# Mutating an antibody against a DIP1984 family protein

The target, a DIP1984 family protein from an unclassified Paenibacillus: MKFAEALVNRSDLTRKIAQLKQRLERVVKVQEGEEPPEQPEALLQELERAVNEQTILIRVINRSPMR

The starting antibody Fv: VH: EVQLVESGGGLVQPGGSLRLSCAASGFNVLFQEMHWVRQAPGKGLEWVAATFAILDSTTYADSVKGRFTISADTSKNTAYLQMNSLRAEDTAVYYCARFALFPKRAYDYWGQGTLVTVSS VL: DIQMTQSPSSLSASVGDRVTITCRASQSIYSYLAWYQQKPGKAPKLLIYSASSLESGVPSRFSGSRSGTDFTLTISSLQPEDFATYYCQQSRGKPTFGQGTKVEIK

Predicted starting complex, target first:
């Protein structure tokens, strides 16, 4: 993976993680205030996968920056 | 295998401080709600505090607000309870528990507990 | 905060008896209620979550039910290992527990 491509992928993944966190926060608030429509286990699993992928990309960027 | 191991309990004088640790294994603390629940000798269970590290969220029982701080160090997979300005009524066994937010909304794993005694 | 009123505070029963423990919530908690068993010197153990769902590894003699804000734990045929203290816990808001029910040998 080229360095420039890794930077773009990290940026996209950071936005995805932020979006997933917002969705999780809304689901948690809905469950406190009213009966929840569904169980968001898949949402939490997707967030975990995205965070793990981000960790890998950060290692790639730090290993090969601008050489 | 999920395990939770508390440590840091002991005898302390009123007004003193203790820090409890909860070392987790078999899951990532970052993605789970971690709670402290205490039980005074011969009494029932009382929730103390919760943290959800991925959301940077903390909540506290009214009885401990301003005195206790829950935190997590995700690099050590460990939750903490910093207890300041301790009072005799804080004497209890303190349990660390994982709260399975989805689908259970319940404490599915508990540590063995650590005893905190606040006495002159 | 949501208060959980658990009854009875204690009961005496014989092996083989049907045991019923109740919790009432001070406001609606939907089905966000769990039941725990605790033996002396041990941590609580999850029995029932979501009012009526049986936790993995828990014997089928344990069951839970809901009617509005009233929740019931039933042990259909009490066994020697079931003598313990039982707690309900709501998880709609900040967690709160019932005061516990001690089940003792008769």

The site spans two target helices, carrying K21, L24, L44, L47 and V51, and the glutamate-rich loop between them. The heavy chain meets both helices and loop, while the light chain meets the loop. Numbering is sequential along each chain.

All structures and binding changes here are computer predictions, not measurements. Each design is compared with the parent, the best design so far.

## Light-chain S31Q

Q: Light-chain S31 makes no steady target contact. What does glutamine do?

A: Computed binding goes up, making this the parent. The glutamine packs against target E34 and hydrogen-bonds to its backbone, probably thanks to its longer reach. Light-chain R66 also gains a salt bridge to E34.

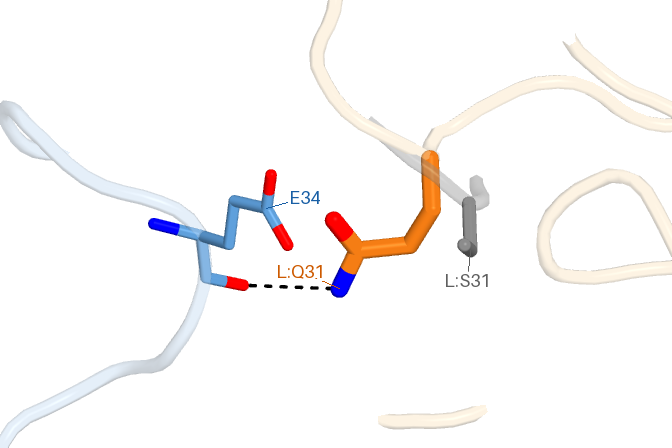
Light-chain S31Q beside target E34, with the old side chain gray, the new one orange and target residues blue. Each close-up shows one of several predicted models, with close polar atoms joined by dashes; the text follows the consensus of the predictions, so the two can differ.

## Heavy-chain L55D/R105E

Q: Heavy-chain L55 rests on target K21, L24 and E25, while R105 grazes V28. What if both become acidic?

A: Computed binding goes down sharply, and no reliable pose emerges. The acidic target may repel the added charges, though neither mutation can be blamed individually.

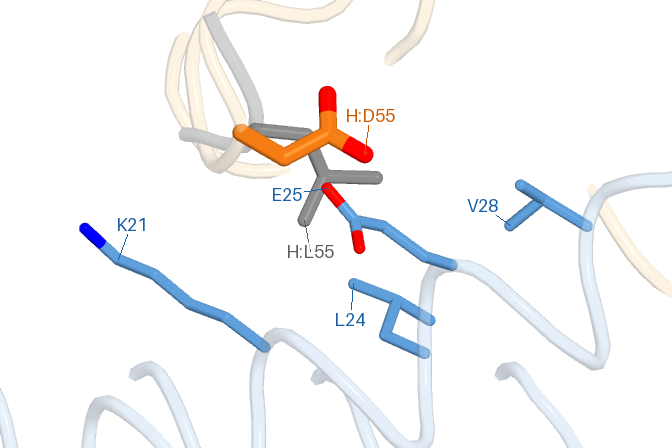
Heavy-chain L55D, laid onto the parent's pose, with target K21, L24 and E25.

## Heavy-chain F102V

Q: Heavy-chain F102 lies against target E35, P36 and P40. How does valine compare?

A: Computed binding goes down. Valine touches target P40 and E41 but leaves E35 and P36, apparently too small to span the loop.

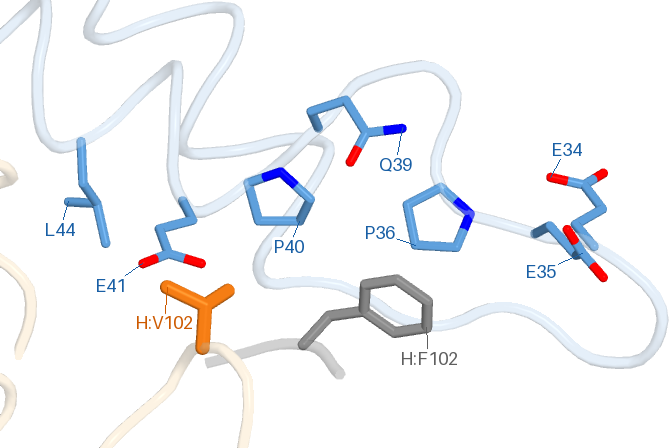
Heavy-chain F102V near target E35, P36, P40 and E41.

## Heavy-chain F31N

Q: Heavy-chain F31 covers target L44, E48 and V51. What happens with asparagine?

A: The pose shifts and computed binding goes down. Asparagine keeps target L44 and hydrogen-bonds to E48 but loses V51. A polar bond seems poor compensation for the ring's hydrophobic packing.

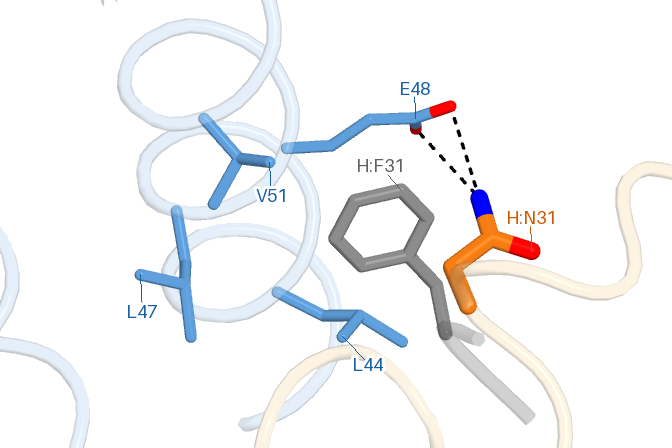
Heavy-chain F31N with target L44, E48 and V51.

## Heavy-chain F31W/light-chain Y30L

Q: Heavy-chain F31 sits on target L44, E48 and V51, and light-chain Y30 on G33 and E34. What about tryptophan and leucine, respectively?

A: Together they send computed binding down. Tryptophan trades target L44 for L47, leucine only brushes V30 and G33, and light-chain Q31 releases E34. Either mutation could be responsible.

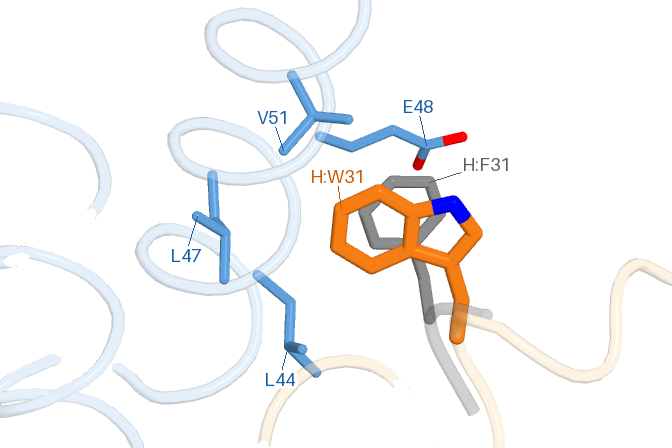
Heavy-chain F31W with target L44, L47, E48 and V51.

## Heavy-chain L55G/F102Q

Q: Heavy-chain L55 contacts target K21, L24 and E25, and F102 contacts E35, P36 and P40. How do glycine and glutamine fare?

A: Computed binding goes down a long way, with no dependable pose. Removing two hydrophobic side chains at once probably costs too much packing.

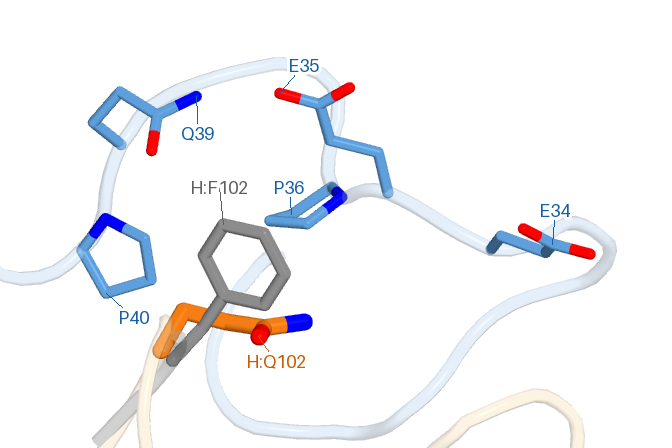
Heavy-chain F102Q, overlaid on the parent's pose, near target E35, P36 and P40.

## Heavy-chain L30S/light-chain R92E

Q: Heavy-chain L30 has no stable contact, and light-chain R92 just brushes target E32. What do serine and glutamate bring?

A: Computed binding goes down. Neither new residue holds the target, and light-chain Q31 loses its hydrogen bond to E34. Repulsion from target E32 is plausible, but the serine may also contribute.

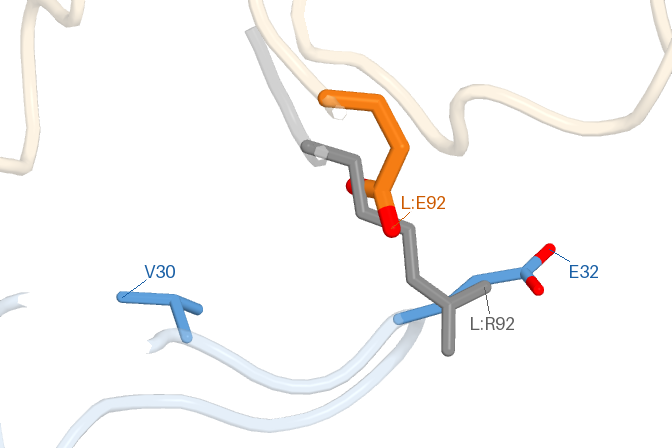
Light-chain R92E near target V30 and E32.

## Heavy-chain F31V

Q: Heavy-chain F31 spans target L44, E48 and V51. What does a small hydrophobic residue do here?

A: With valine, computed binding goes down. It reaches only target E48, although heavy-chain L30 picks up V51. Size evidently matters alongside hydrophobicity.

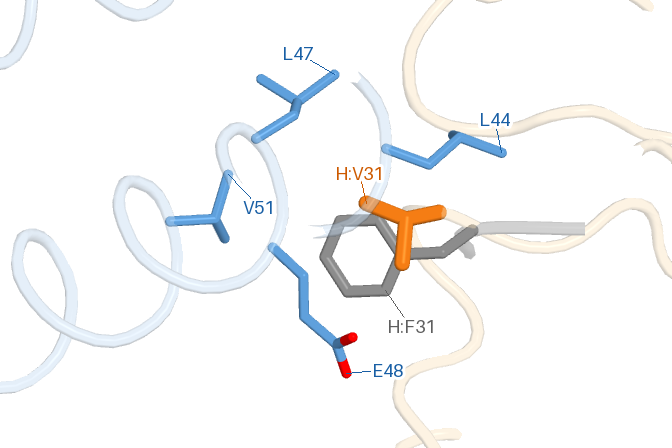
Heavy-chain F31V facing target L44, E48 and V51.

## Heavy-chain F52Y/light-chain Y32K

Q: Heavy-chain F52 nestles against target L24, V28 and L44, and light-chain Y32 hydrogen-bonds to E34's backbone. What follows from tyrosine and lysine?

A: Computed binding goes down for the pair. The new tyrosine keeps only target L24, while lysine bonds to the backbone of target Q31 and G33. The hydroxyl may suit the hydrophobic patch poorly, though its effect isn't isolated.

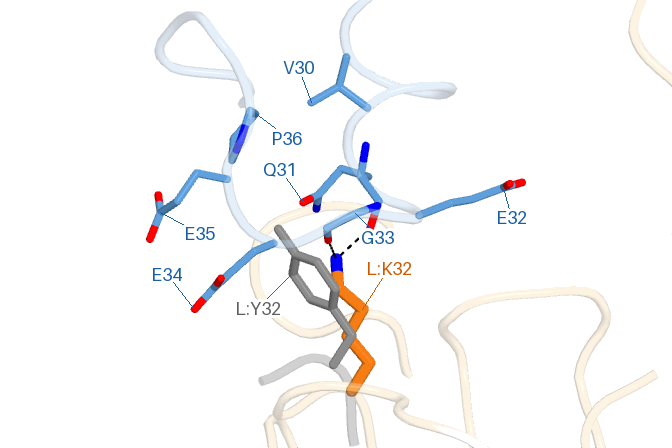
Light-chain Y32K beside target Q31, G33 and E34.

## Light-chain Y32T/R92F

Q: Light-chain Y32 bonds to target E34's backbone, and R92 skims E32. What about threonine and phenylalanine?

A: Computed binding goes down, and the pose is uncertain. Losing two long side chains capable of hydrogen bonding may loosen the hold on the loop.

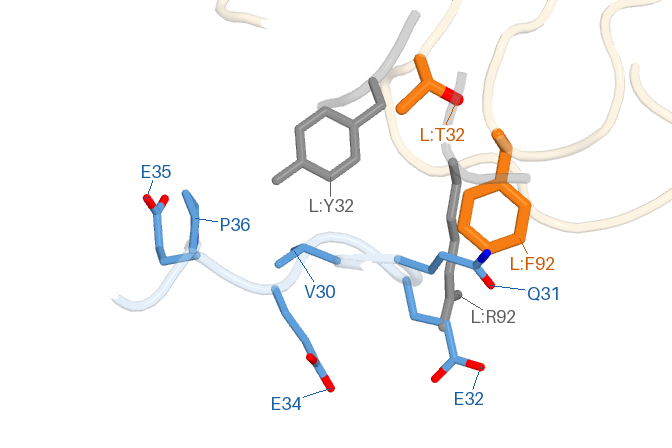
Light-chain Y32T/R92F near target E32 and E34.

## Light-chain Q31K

Q: Light-chain Q31 packs against target E34 and bonds to its backbone. How does lysine compare?

A: Computed binding goes up, giving a new parent. Lysine forms a salt bridge with target E35, while light-chain R66 loses its bridge to E34. Positive charge plausibly suits this acidic loop.

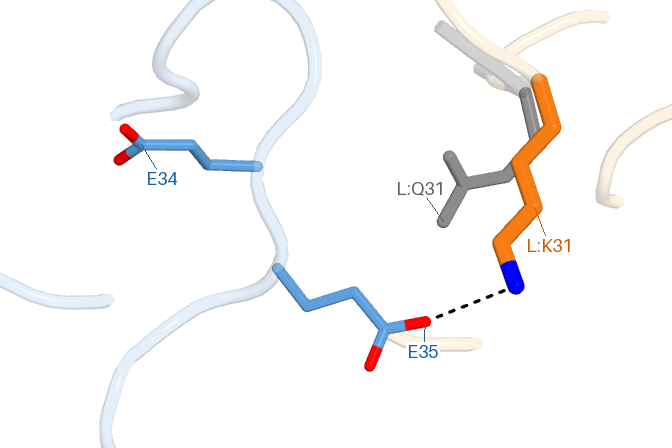
Light-chain Q31K with target E34 and E35.

## Heavy-chain F52I/light-chain R92M

Q: Heavy-chain F52 now touches target L24 and L44. Light-chain R92 bonds to target V30's backbone and contacts Q31 and E32. What do isoleucine and methionine change?

A: They bring computed binding down. Isoleucine reaches only target V28, and methionine touches V30 and E32 without the hydrogen bond. Lost packing, lost bonding or both could explain it.

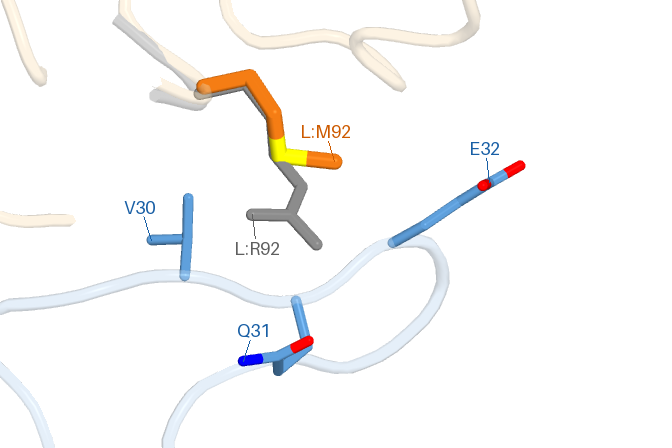
Light-chain R92M with target V30, Q31 and E32.

## Heavy-chain L101M/F102M

Q: Heavy-chain L101 touches target V28 and P40, and F102 touches E35, P36, Q39 and P40. How do two methionines fare?

A: Computed binding goes down steeply. M101 moves to target L24, M102 keeps only P40, and light-chain K31 loses its salt bridge. Flexible side chains may match this surface less well.

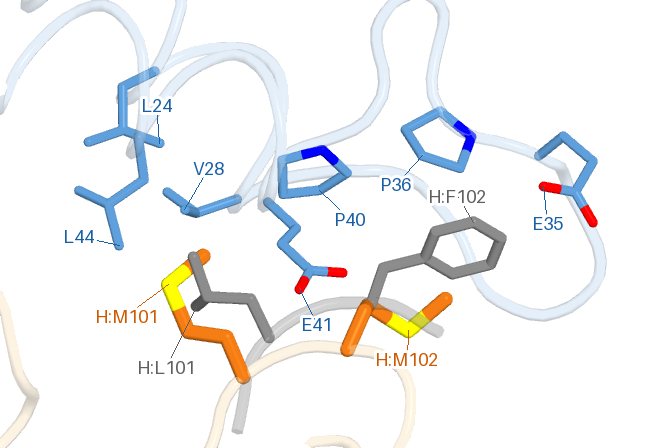
Heavy-chain L101M/F102M among target L24, V28, P36 and P40.

## Heavy-chain F31W

Q: In this parent, heavy-chain F31 covers target L44, L47, E48 and V51. What does tryptophan do alone?

A: Computed binding goes down by a wide margin. Both tryptophan and heavy-chain F52 lose target L44, and heavy-chain I54 loses L47. The larger ring probably disturbs its neighbors' packing.

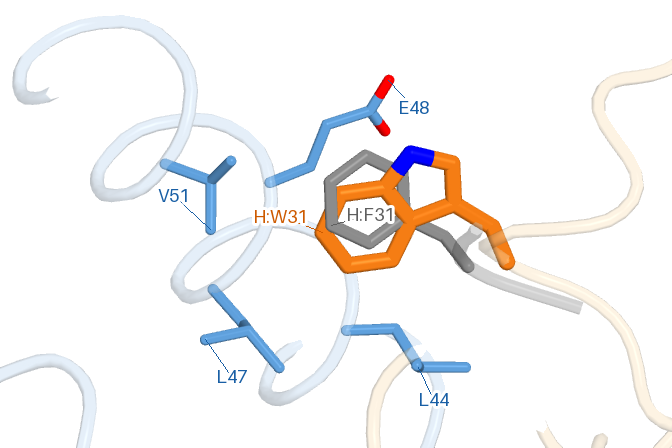
Heavy-chain F31W against target L44, L47, E48 and V51.

## Heavy-chain I54V/D56G

Q: Heavy-chain I54 bridges target K21 and L47, while D56 has no lasting contact. What happens when both shrink?

A: Computed binding goes down. Valine keeps target L47 but loses K21, and glycine makes no steady contact. Shorter reach or a floppier antibody loop could be the cause.

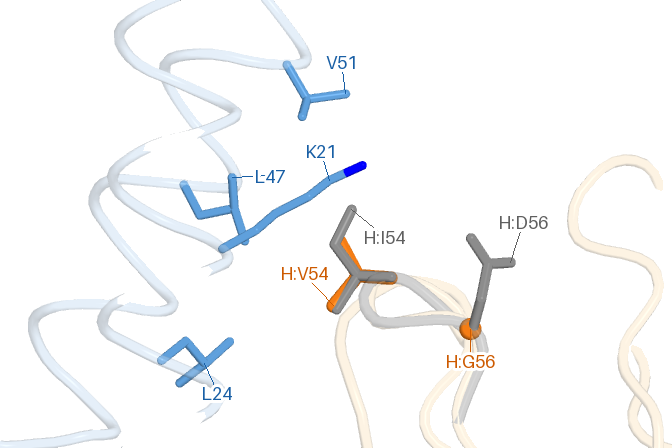
Heavy-chain I54V/D56G near target K21 and L47.

## Heavy-chain F102Y/light-chain K31Q

Q: Heavy-chain F102 meets target E35, P36, Q39 and P40, and light-chain K31 pairs with E35. What about tyrosine, with glutamine restored?

A: Computed binding goes up, and this becomes the parent. Tyrosine covers target E35, P36 and P40, glutamine regains E34, and heavy-chain L101 adds L44. Since glutamine alone trailed lysine, tyrosine likely supplies the gain. Its hydroxyl has no identified bond to explain why.

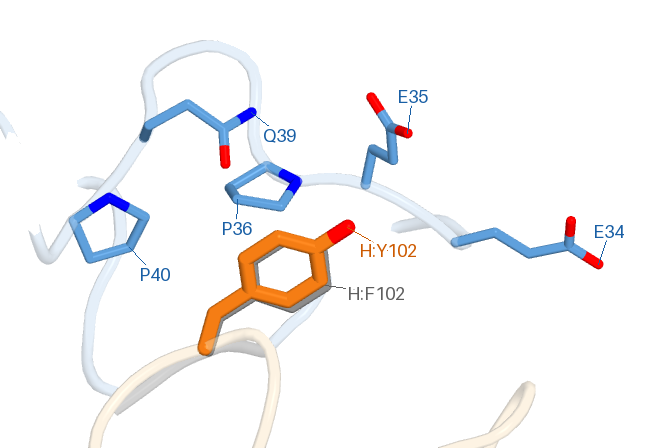
Heavy-chain F102Y with target E35, P36, Q39 and P40.

## Heavy-chain R105P

Q: Heavy-chain R105 now hydrogen-bonds to the backbone of target V28 and K29 and rests on target Q31. What does proline do?

A: Computed binding goes down. Proline makes no steady contact, and light-chain Y32 loses its bonds to target G33 and E34. Proline cannot donate hydrogen bonds and may also reshape the antibody loop.

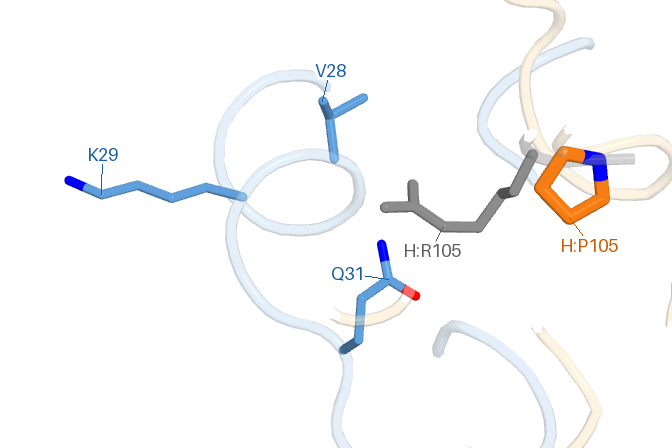
Heavy-chain R105P near target V28, K29 and Q31.

## Heavy-chain F52L

Q: Heavy-chain F52 contacts target L24, V28 and L44. How does leucine compare?

A: Here computed binding goes down. Leucine only grazes target L24 and V28, and heavy-chain L101 loses L44. Phenylalanine's flat ring seems to fill this space better.

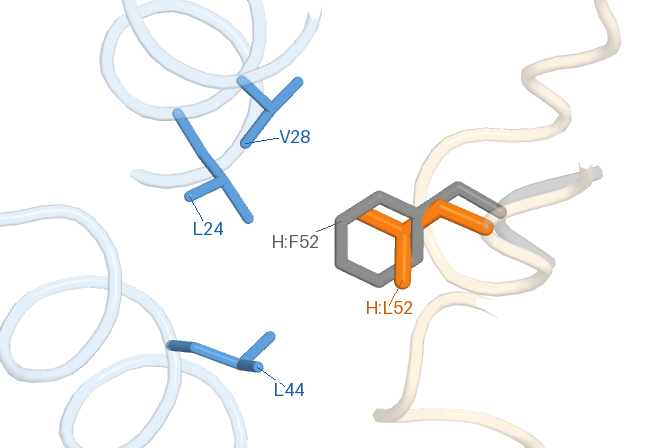
Heavy-chain F52L with target L24, V28 and L44.

## The final design

The best design carries light-chain S31Q and heavy-chain F102Y: VH: EVQLVESGGGLVQPGGSLRLSCAASGFNVLFQEMHWVRQAPGKGLEWVAATFAILDSTTYADSVKGRFTISADTSKNTAYLQMNSLRAEDTAVYYCARFALYPKRAYDYWGQGTLVTVSS VL: DIQMTQSPSSLSASVGDRVTITCRASQSIYQYLAWYQQKPGKAPKLLIYSASSLESGVPSRFSGSRSGTDFTLTISSLQPEDFATYYCQQSRGKPTFGQGTKVEIK

Its computed binding is far above that of the start, with moderate confidence in the predicted interface.

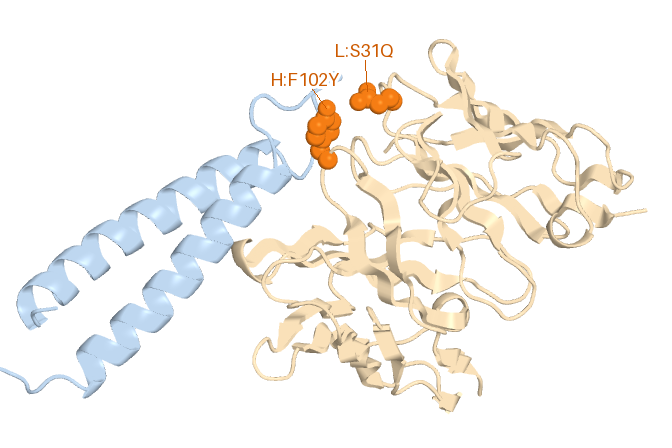
The final complex, with the target pale blue, the antibody pale orange and the changed side chains as orange spheres.

## What this target wants

On the helices, the predictions favor closely fitted hydrophobic side chains. Heavy-chain F31 covers target L44, E48 and V51, and heavy-chain F52 covers L24, V28 and L44. Phenylalanine beats every replacement tried at both positions. Heavy-chain I54, L55 and L101 extend this packing, though they were changed only in paired mutations.

On the loop, the predictions favor an aromatic ring at heavy-chain 102, preferably tyrosine, over target P36 and P40. They also favor long hydrogen-bond donors: glutamine or lysine at light-chain 31, and arginine at heavy-chain 105. Light-chain Y30, Y32 and R92 bond to the loop's backbone, while light-chain R66 and R92 pair with target E34 and E32.

The modelled results argue against shrinking the hydrophobic contacts, enlarging heavy-chain F31 to tryptophan, or putting proline at heavy-chain 105. More tentatively, they discourage adding acidic residues opposite this already acidic surface.